# A minibinder on the helical face of an Umbelopsis peptidylprolyl isomerase

A histidine stands among leucines and tyrosines on one helical face of a peptidylprolyl isomerase from Umbelopsis. Its ring can both pack against nonpolar groups and form hydrogen bonds, and a 74-residue minibinder is modelled across it. All structures and outcomes here come from computation, not from measured binding.

Target: MDLEAKLKKGIELKTAGNKAFSSNDIKGALTNYHQALLYLLGTDNIQEAMGSQTIKEDPVKLEIKQQTAACYSNLAACLIKDEKWPKVIDYCKKALALEPQNKKANFRIAQAYLRTGKIELAQEKLQELAKSDPGDAAVKRELALLKEKDKIATVKEKKIYKNMFERMSKEPEN

Starting binder: SSSSLSDKFLKDAEALMKMIKILLDMGNGELAREVLRYFRRMNGNDPSAFEVLASFFMDFSDDDDDDDDDFDDQ

Folding the sequences together gives this model.
């Protein structure tokens, strides 16, 4: 089976996964997306080399890269439904390794960062997304949640700095 | 050396994925792990297919990550 036939099969399976996801069949979606990855990930060594230079020369290999990233992002979407946030991060990292500007993967990794306590990483991602699409209601909701979590941390920091400042103001000056 | 793009290799990995799913649905996670371990031993030159099968197993097993120790056969 050549690369074009693998790509066609991978797309067919991803499409079946999308249909299952839309029908709220998350187990069927997971199954189809993993099956798609079997066909799209032919060789790690070849894909690694192609990711540097040869992808610009071969539209089939470029499409395989794009479809692979979409499958990883869709797997992350499935695992969001089950609130498996560490796995969401892992799948989003794989998607972003292939397509660093993938909006869905960047949003989903930010959601997972926020829910696993990685506030600084979540803020970086959400601020970048807000700059590129200021009207995105989902990004605004996540920023509001981040602000609330950060507000709690800031109150604790203000209390710490207030105590340090009071101690420093009692020290003799040189 | 060998191309991991062969039709036989892909059909074997797809069949093992289906077998793993059936075993997990039957509640036989231990045998599903043995199938995955056997695939790793037989196909260690193509780690991408093993990673897909392992990720599939983990997504369906809903187990703690400590179960990954079963794949370190010494």
């Amino acid at each position: 089976m050549d690369l074009e036939a693998k790509l066609k099969k991978g797309i067919e399976l991803k499409t079946a996964g999308n249909k299952a996801f839309s029908s709220n069949d998350i187990k069927g979606a997971l199954t189809n997306y993993h099956q798609a990855l079997l066909y799209l990930l032919g060789t790690d060594n070849i894909q690694e080399a192609m990711g540097s230079q040869t992808i610009k020369e071969d539209p089939v290999k470029l499409e395989i890269k794009q479809q692979t990233a979409a499958c990883y992002s869709n797997l992350a979407a499935c695992l969001i439904k089950d609130e498996k946030w560490p796995k969401v991060i892992d799948y989003c990292k794989k998607a972003l390794a292939l397509e660093p500007q993938n909006k869905k993967a960047n949003f989903r990794i930010a959601q997972a960062y926020l829910r696993t306590g990685k506030i600084e990483l979540a803020q970086e991602k959400l601020q970048e997304l807000a700059k590129s699409d200021p009207g995105d209601a989902a990004v605004k909701r996540e920023l509001a949640l981040l602000k609330e979590k950060d507000k709690i941390a800031t109150v604790k920091e203000k209390k710490i700095y207030k105590n340090m400042f009071e101690r420093m103001s009692k020290e003799p000056e040189n | 050396s060998s191309s991991s793009l062969s039709d036989k290799f892909l059909k074997d990995a797809e069949a093992l994925m289906k077998m793993i799913k059936i075993l997990l649905d039957m509640g036989n996670g231990e045998l599903a792990r043995e199938v995955l371990r056997y695939f790793r031993r037989m196909n260690g030159n193509d780690p991408s297919a093993f990673e897909v099968l392992a990720s599939f197993f983990m997504d369906f097993s809903d187990d703690d990550d400590d179960d990954d120790d079963d794949f370190d056969d010494q």

The histidine is H34. Helix 1 of the binder runs past target M1, K6, Q35, L38 and Y39, while helix 3 stretches from target L41 over H34 to K87 and Y91. Edits always refer to the binder, and each variant is compared with the parent sequence, the best design up to that point.

## Helix 3 over the histidine

With L5->D + F56->K in place, the binder is predicted to fall far short of the parent sequence. Binder L5 has no steady contact, but F56 lies against target T31 and H34, and the variant has no reliable pose. A charge replacing that ring is a plausible cause, though aspartate could also disturb helix 1.

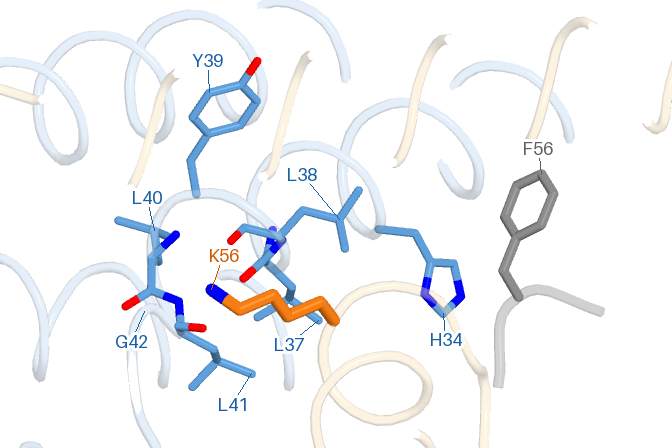
F56->K overlaid on the parent pose near target H34, L37 and L38, with the old side chain gray, the new one orange and target residues blue. Here and below, any dashes link polar atoms that lie close in one sampled model; only those that persist from model to model count as bonds in the text.

A13->G + S55->G + F56->I + F60->Y greatly weakens predicted affinity. In the parent, these positions touch target L38, Y91, T31/H34 and K27/L30, respectively. The variant finds no convincing placement, perhaps because glycines loosen both contact helices just as the ring at 56 disappears.

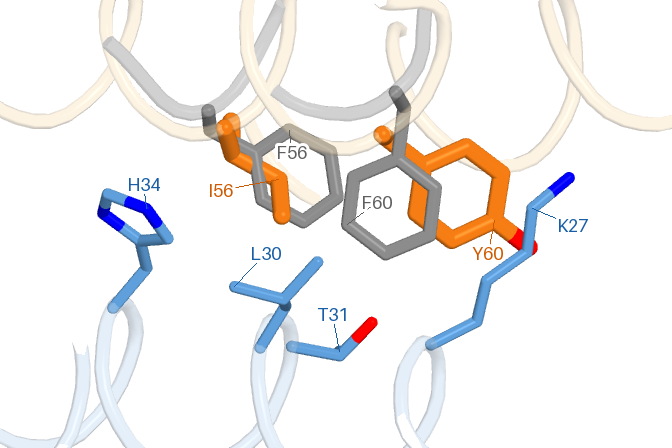
F60->Y and F56->I beside target K27, L30, T31 and H34.

## The polar rim at Y39, Y91 and K94

The binder is altered by E14->D + S48->T + S55->D, and its predicted grip tightens. The shorter D14 keeps the hydrogen bond and packing with target Y39 and also bonds to Q35. Binder D55 exchanges packing on target Y91 for a salt bridge with K94, while T48 still rests on target L41 without the serine's backbone hydrogen bond. Elsewhere, binder K21 reaches target T31 and binder F60 leaves target L30. The new polar pairings may explain the gain, and all three edits enter the parent sequence.

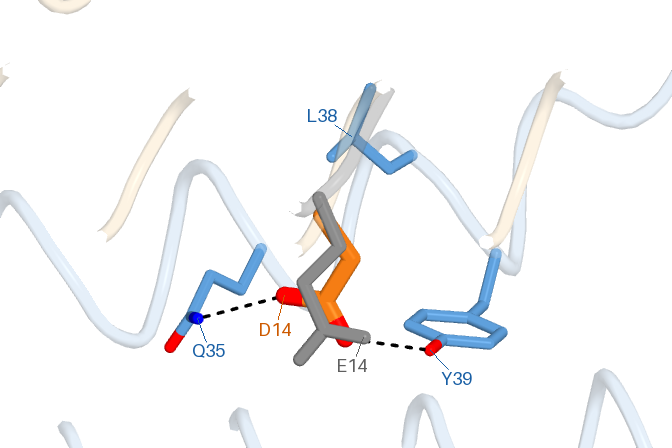
E14->D beside target Q35, L38 and Y39.

Consider D55->I + D59->S: computed affinity is sharply lowered. Binder I55 meets target H34 and Y91 but cannot pair with K94. Binder D59 had hydrogen-bonded to target H34 and Y91, formed a salt bridge with K87 and packed against L30 and L79; serine only grazes them. Added nonpolar contact apparently cannot repay the loss of these carboxylates beside lysines.

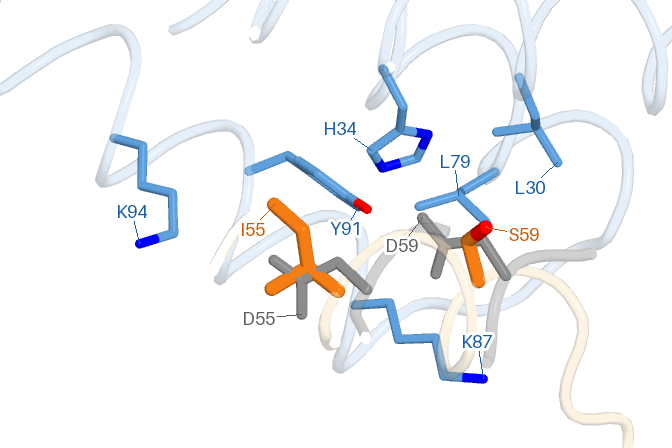
D59->S and D55->I among target H34, K87, Y91 and K94.

## Helix 1 along the target's N terminus and L38

Predicted binding under L10->G + E51->D is impaired. Binder L10 covers target L38 and Y39, and binder E51 pairs with target K94; neither replacement holds a steady contact. Glycine has no side chain to bury, and aspartate is probably too short here.

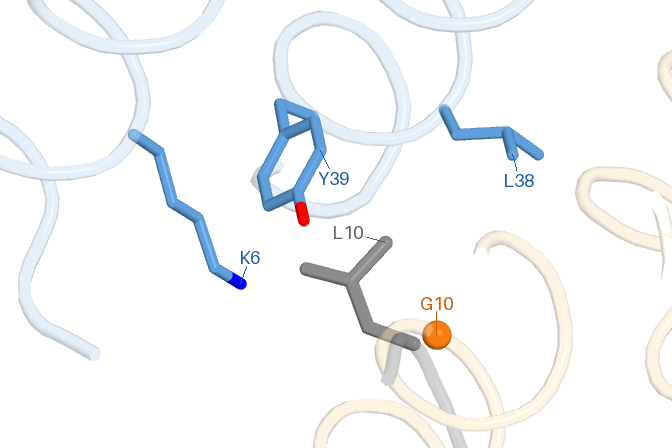
L10->G beside target K6, L38 and Y39.

The variant D7->E + A13->L has much lower modelled affinity than the parent. Binder E7 still touches target M1 but loses the hydrogen bond to its backbone and the salt bridge with K6. Binder L13 meets target L38 as alanine did, yet binder L10 loses L38 and binder D14 loses target Y39. The larger side chains may push helix 1 out of position.

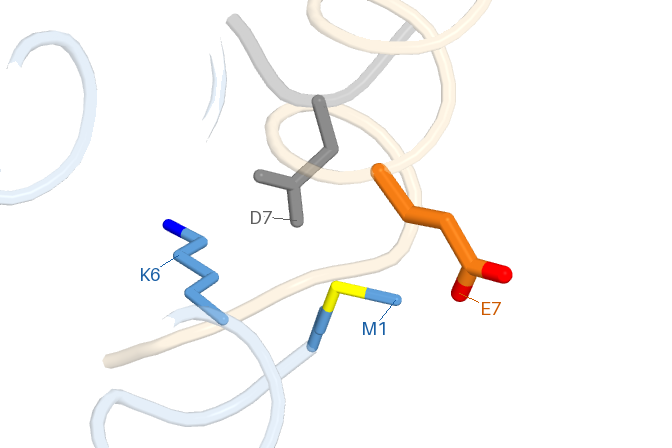
D7->E beside target M1 and K6.

With S6->E + F9->M + M17->L + M42->E in place, the binder is predicted to outperform the parent sequence. Where serine merely brushed target T43, E6 forms a salt bridge with target K6, which binder D7 gives up. Binder L17 keeps methionine's packing on target H34, Q35 and L38, and positions 9 and 42 make no steady contact before or after. So modest a change in contacts does not clearly explain the gain. All four edits are carried forward.

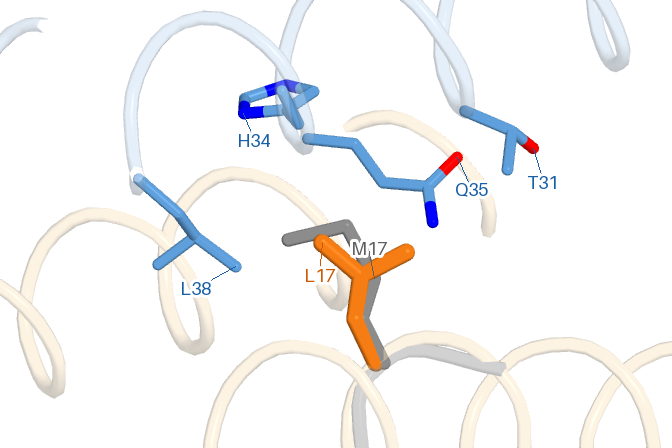
M17->L beside target T31, H34, Q35 and L38.

## From T31 to the K87 corner

L17->Q + F56->Y severely weakens expected affinity. Binder Q17 gains backbone hydrogen bonds at target T31 and Q35 but loses L38. Binder Y56 retains the ring's packing and bonds to target T31, which binder K21 no longer touches. Polar groups must shed water to enter an interface, and the new bonds may not cover that cost.

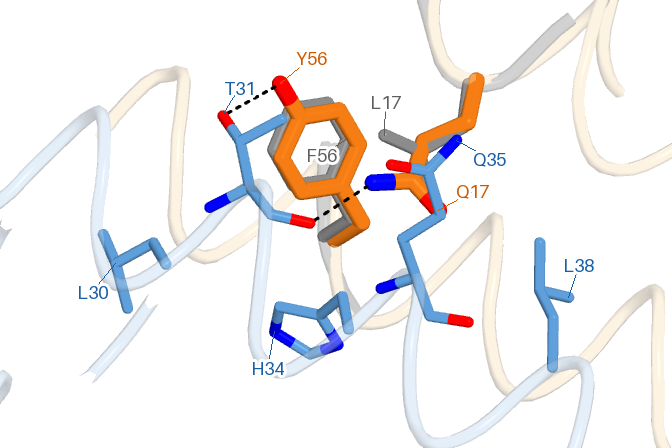
L17->Q and F56->Y over target L30, T31, H34, Q35 and L38.

The binder is altered by E6->D + D7->E + D59->N + D62->S, and its modelled grip loosens. Binder D6 keeps the bridge to target K6, but E7 again lacks the bond to target M1. Neutral N59 still bonds to target Y91 and gains a backbone bond with K84, while losing the H34 bond and K87 salt bridge. Binder S62 escapes the like charge of target D82 but forfeits a bridge to K27. Lost charge pairing is one likely contributor.

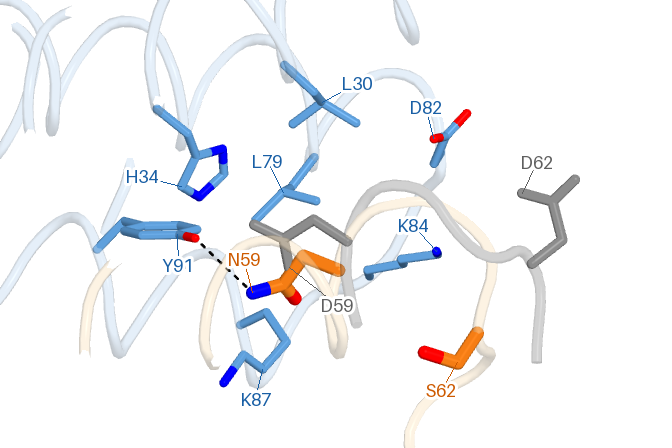
D59->N and D62->S near target H34, D82, K84, K87 and Y91.

## The two contact helices together

Consider E6->D + D7->E + T48->R + V52->I: predicted affinity drops far below the parent's. Binder V52 normally nestles among target H34, L37 and L38, with binder T48 on target L41. No dependable pose emerges. Extra bulk may crowd helix 3, since the same edits at 6 and 7 allowed a pose in the previous variant.

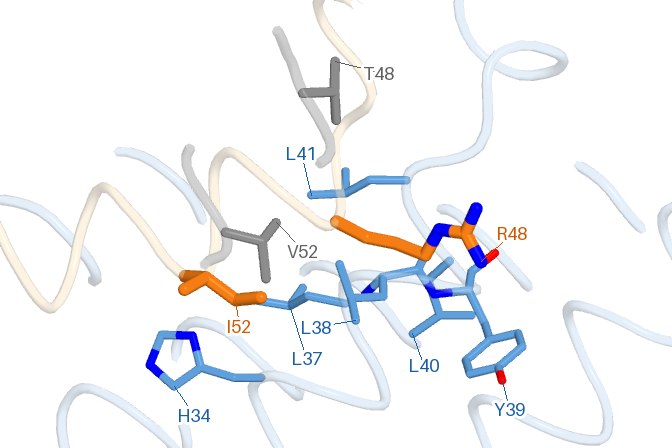
V52->I and T48->R overlaid on the parent pose near target H34, L37, L38 and L41.

Computed binding under E6->Q + D7->I + L10->I + F56->H is badly impaired. The edits remove the acids facing target K6 and M1, reshape the side chain on L38 and Y39, and set a more polar ring against H34. Without a trustworthy pose, their effects cannot be separated.

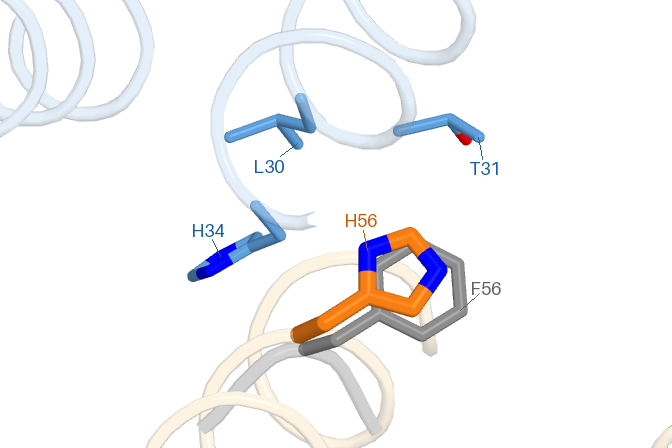
F56->H beside target L30, T31 and H34.

The variant E6->D + A13->P + V52->W + F56->Y shows a large decrease in predicted affinity, and its placement is uncertain. Proline may break helix 1 where alanine meets target L38, and tryptophan probably overfills the space valine occupies beside target H34 and L37.

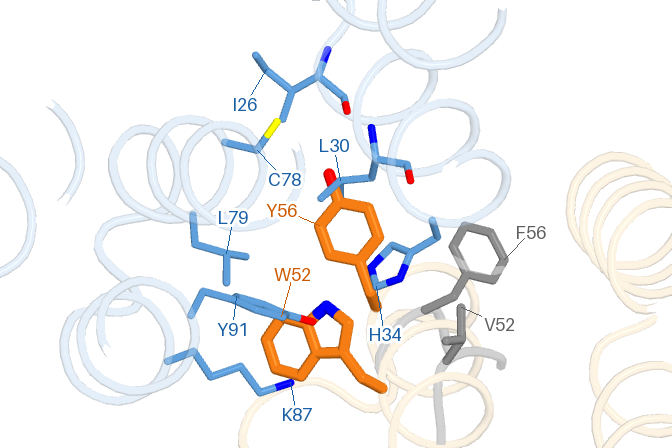
V52->W and F56->Y overlaid on the parent pose near target L30, H34, L79 and Y91.

With E6->M + D7->P + D59->L + F60->K in place, the binder is expected to perform far worse than the parent sequence. No credible complex results. The acids that engage target K6, M1 and K87 are all gone, and a lysine replaces the ring on target K27, where it could be repelled.

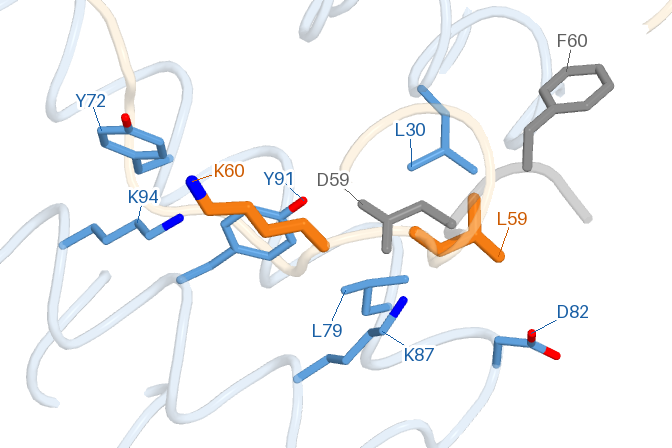
D59->L and F60->K overlaid on the parent pose near target L30, L79, D82, K87 and Y91.

## The K27 edge

D7->E + K18->A + F60->Y + D72->Y weakens modelled affinity substantially. The pose shifts, binder E7 leaves target M1, and binder E6 loses its bridge to target K6. Binder Y60 lies on target K27 as phenylalanine did, A18 drops a faint contact with target Q35, and position 72 remains without a steady partner. The visible damage suggests a loosened start of helix 1.

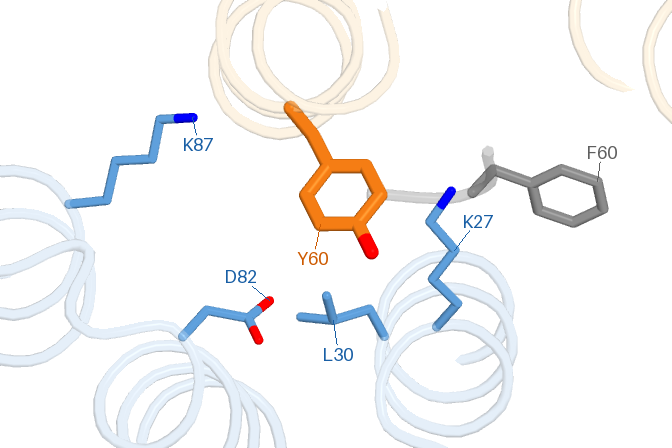
F60->Y near target K27, L30, D82 and K87, with the parent binder overlaid on the variant's pose.

The binder is altered by K21->R + D46->Y, and its computed grip tightens. Arginine keeps lysine's packing on target T31 and adds a hydrogen bond, a natural role for its guanidinium group. Binder Y46 skims target G42, where aspartate made no steady contact. Binder D25 gains a salt bridge with target K27 and binder M58 a backbone bond with target K87, although binder L10 slips off target L38. A better-secured edge may account for the gain, and both edits join the parent sequence.

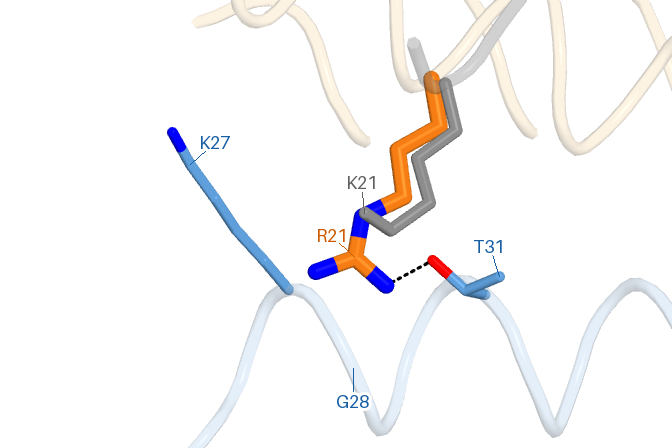
K21->R beside target K27, G28 and T31.

## The leucine patch at L37, L38 and L41

Consider L17->S + V52->L + F56->H + M58->Y: predicted affinity is greatly lowered, with no well-defined pose. Binder positions 17, 52 and 56 all press on target H34, while 58 bonds through its backbone to target K87. Shrinking, enlarging and polarizing the histidine's neighbors at once probably spoils their fit.

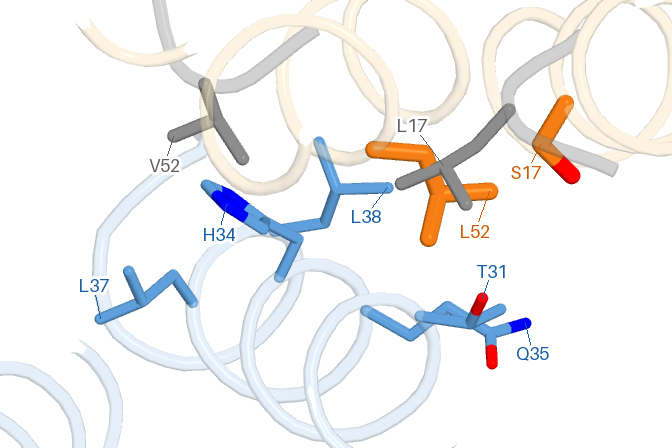
L17->S and V52->L overlaid on the parent pose near target H34, Q35, L37 and L38.

Modelled binding under T48->H + L53->V is impaired. Binder T48 rests on target L41 and, in this parent, hydrogen-bonds to target D44; histidine turns to target Q47 instead. The shorter V53 hardly reaches target L38, and binder D25 loses its bridge to target K27. Thinner coverage of the leucines is a reasonable explanation.

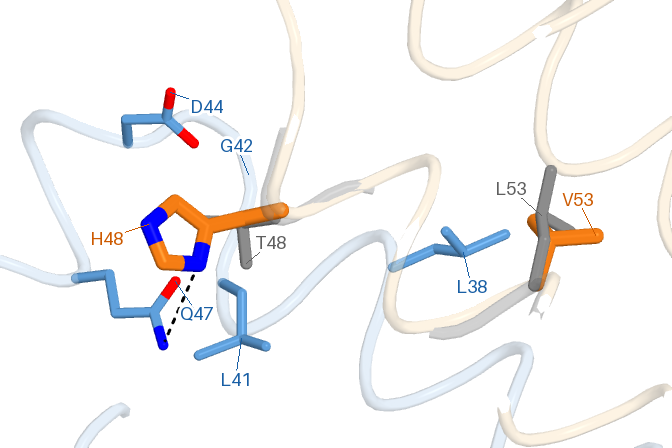
T48->H and L53->V near target L38, L41, D44 and Q47.

## The whole interface

The best design is the K21->R + D46->Y variant, which also inherits S6->E + F9->M + E14->D + M17->L + M42->E + S48->T + S55->D. Its interface is confidently modelled, and its predicted binding is far better than that of the starting binder.

Final binder: SSSSLEDKMLKDADALLKMIRILLDMGNGELAREVLRYFRRENGNYPTAFEVLADFFMDFSDDDDDDDDDFDDQ

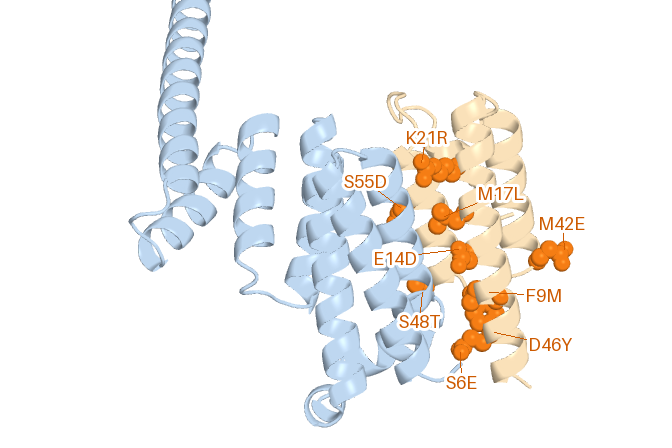
The final complex, with the target pale blue, the binder pale orange and side chains that differ from the start as orange spheres.

Because every variant combines edits, the preferences of individual positions remain inferences. The predictions favor a closely fitted nonpolar center over target H34 and the neighboring leucines: alanine at binder position 13, leucine at 17 and 53, valine at 52 and phenylalanine at 56. Binder L10 on target Y39, T48 on target L41 and F60 on target K27 extend that packing.

Around the center, they favor acids of the right reach. Binder D59 ties together target H34, K87 and Y91; binder E6, D25 and D55 pair with target K6, K27 and K94; and binder D7 and D14 hydrogen-bond to the target's M1 backbone and to its Q35 and Y39, respectively. Arginine at binder position 21 suits target T31.

The predictions argue against glycine or proline in the contact helices, extra bulk at binder positions 13, 48 or 52, polar replacements at 17 or 56, a longer acid at 7, and loss of the charge at 59.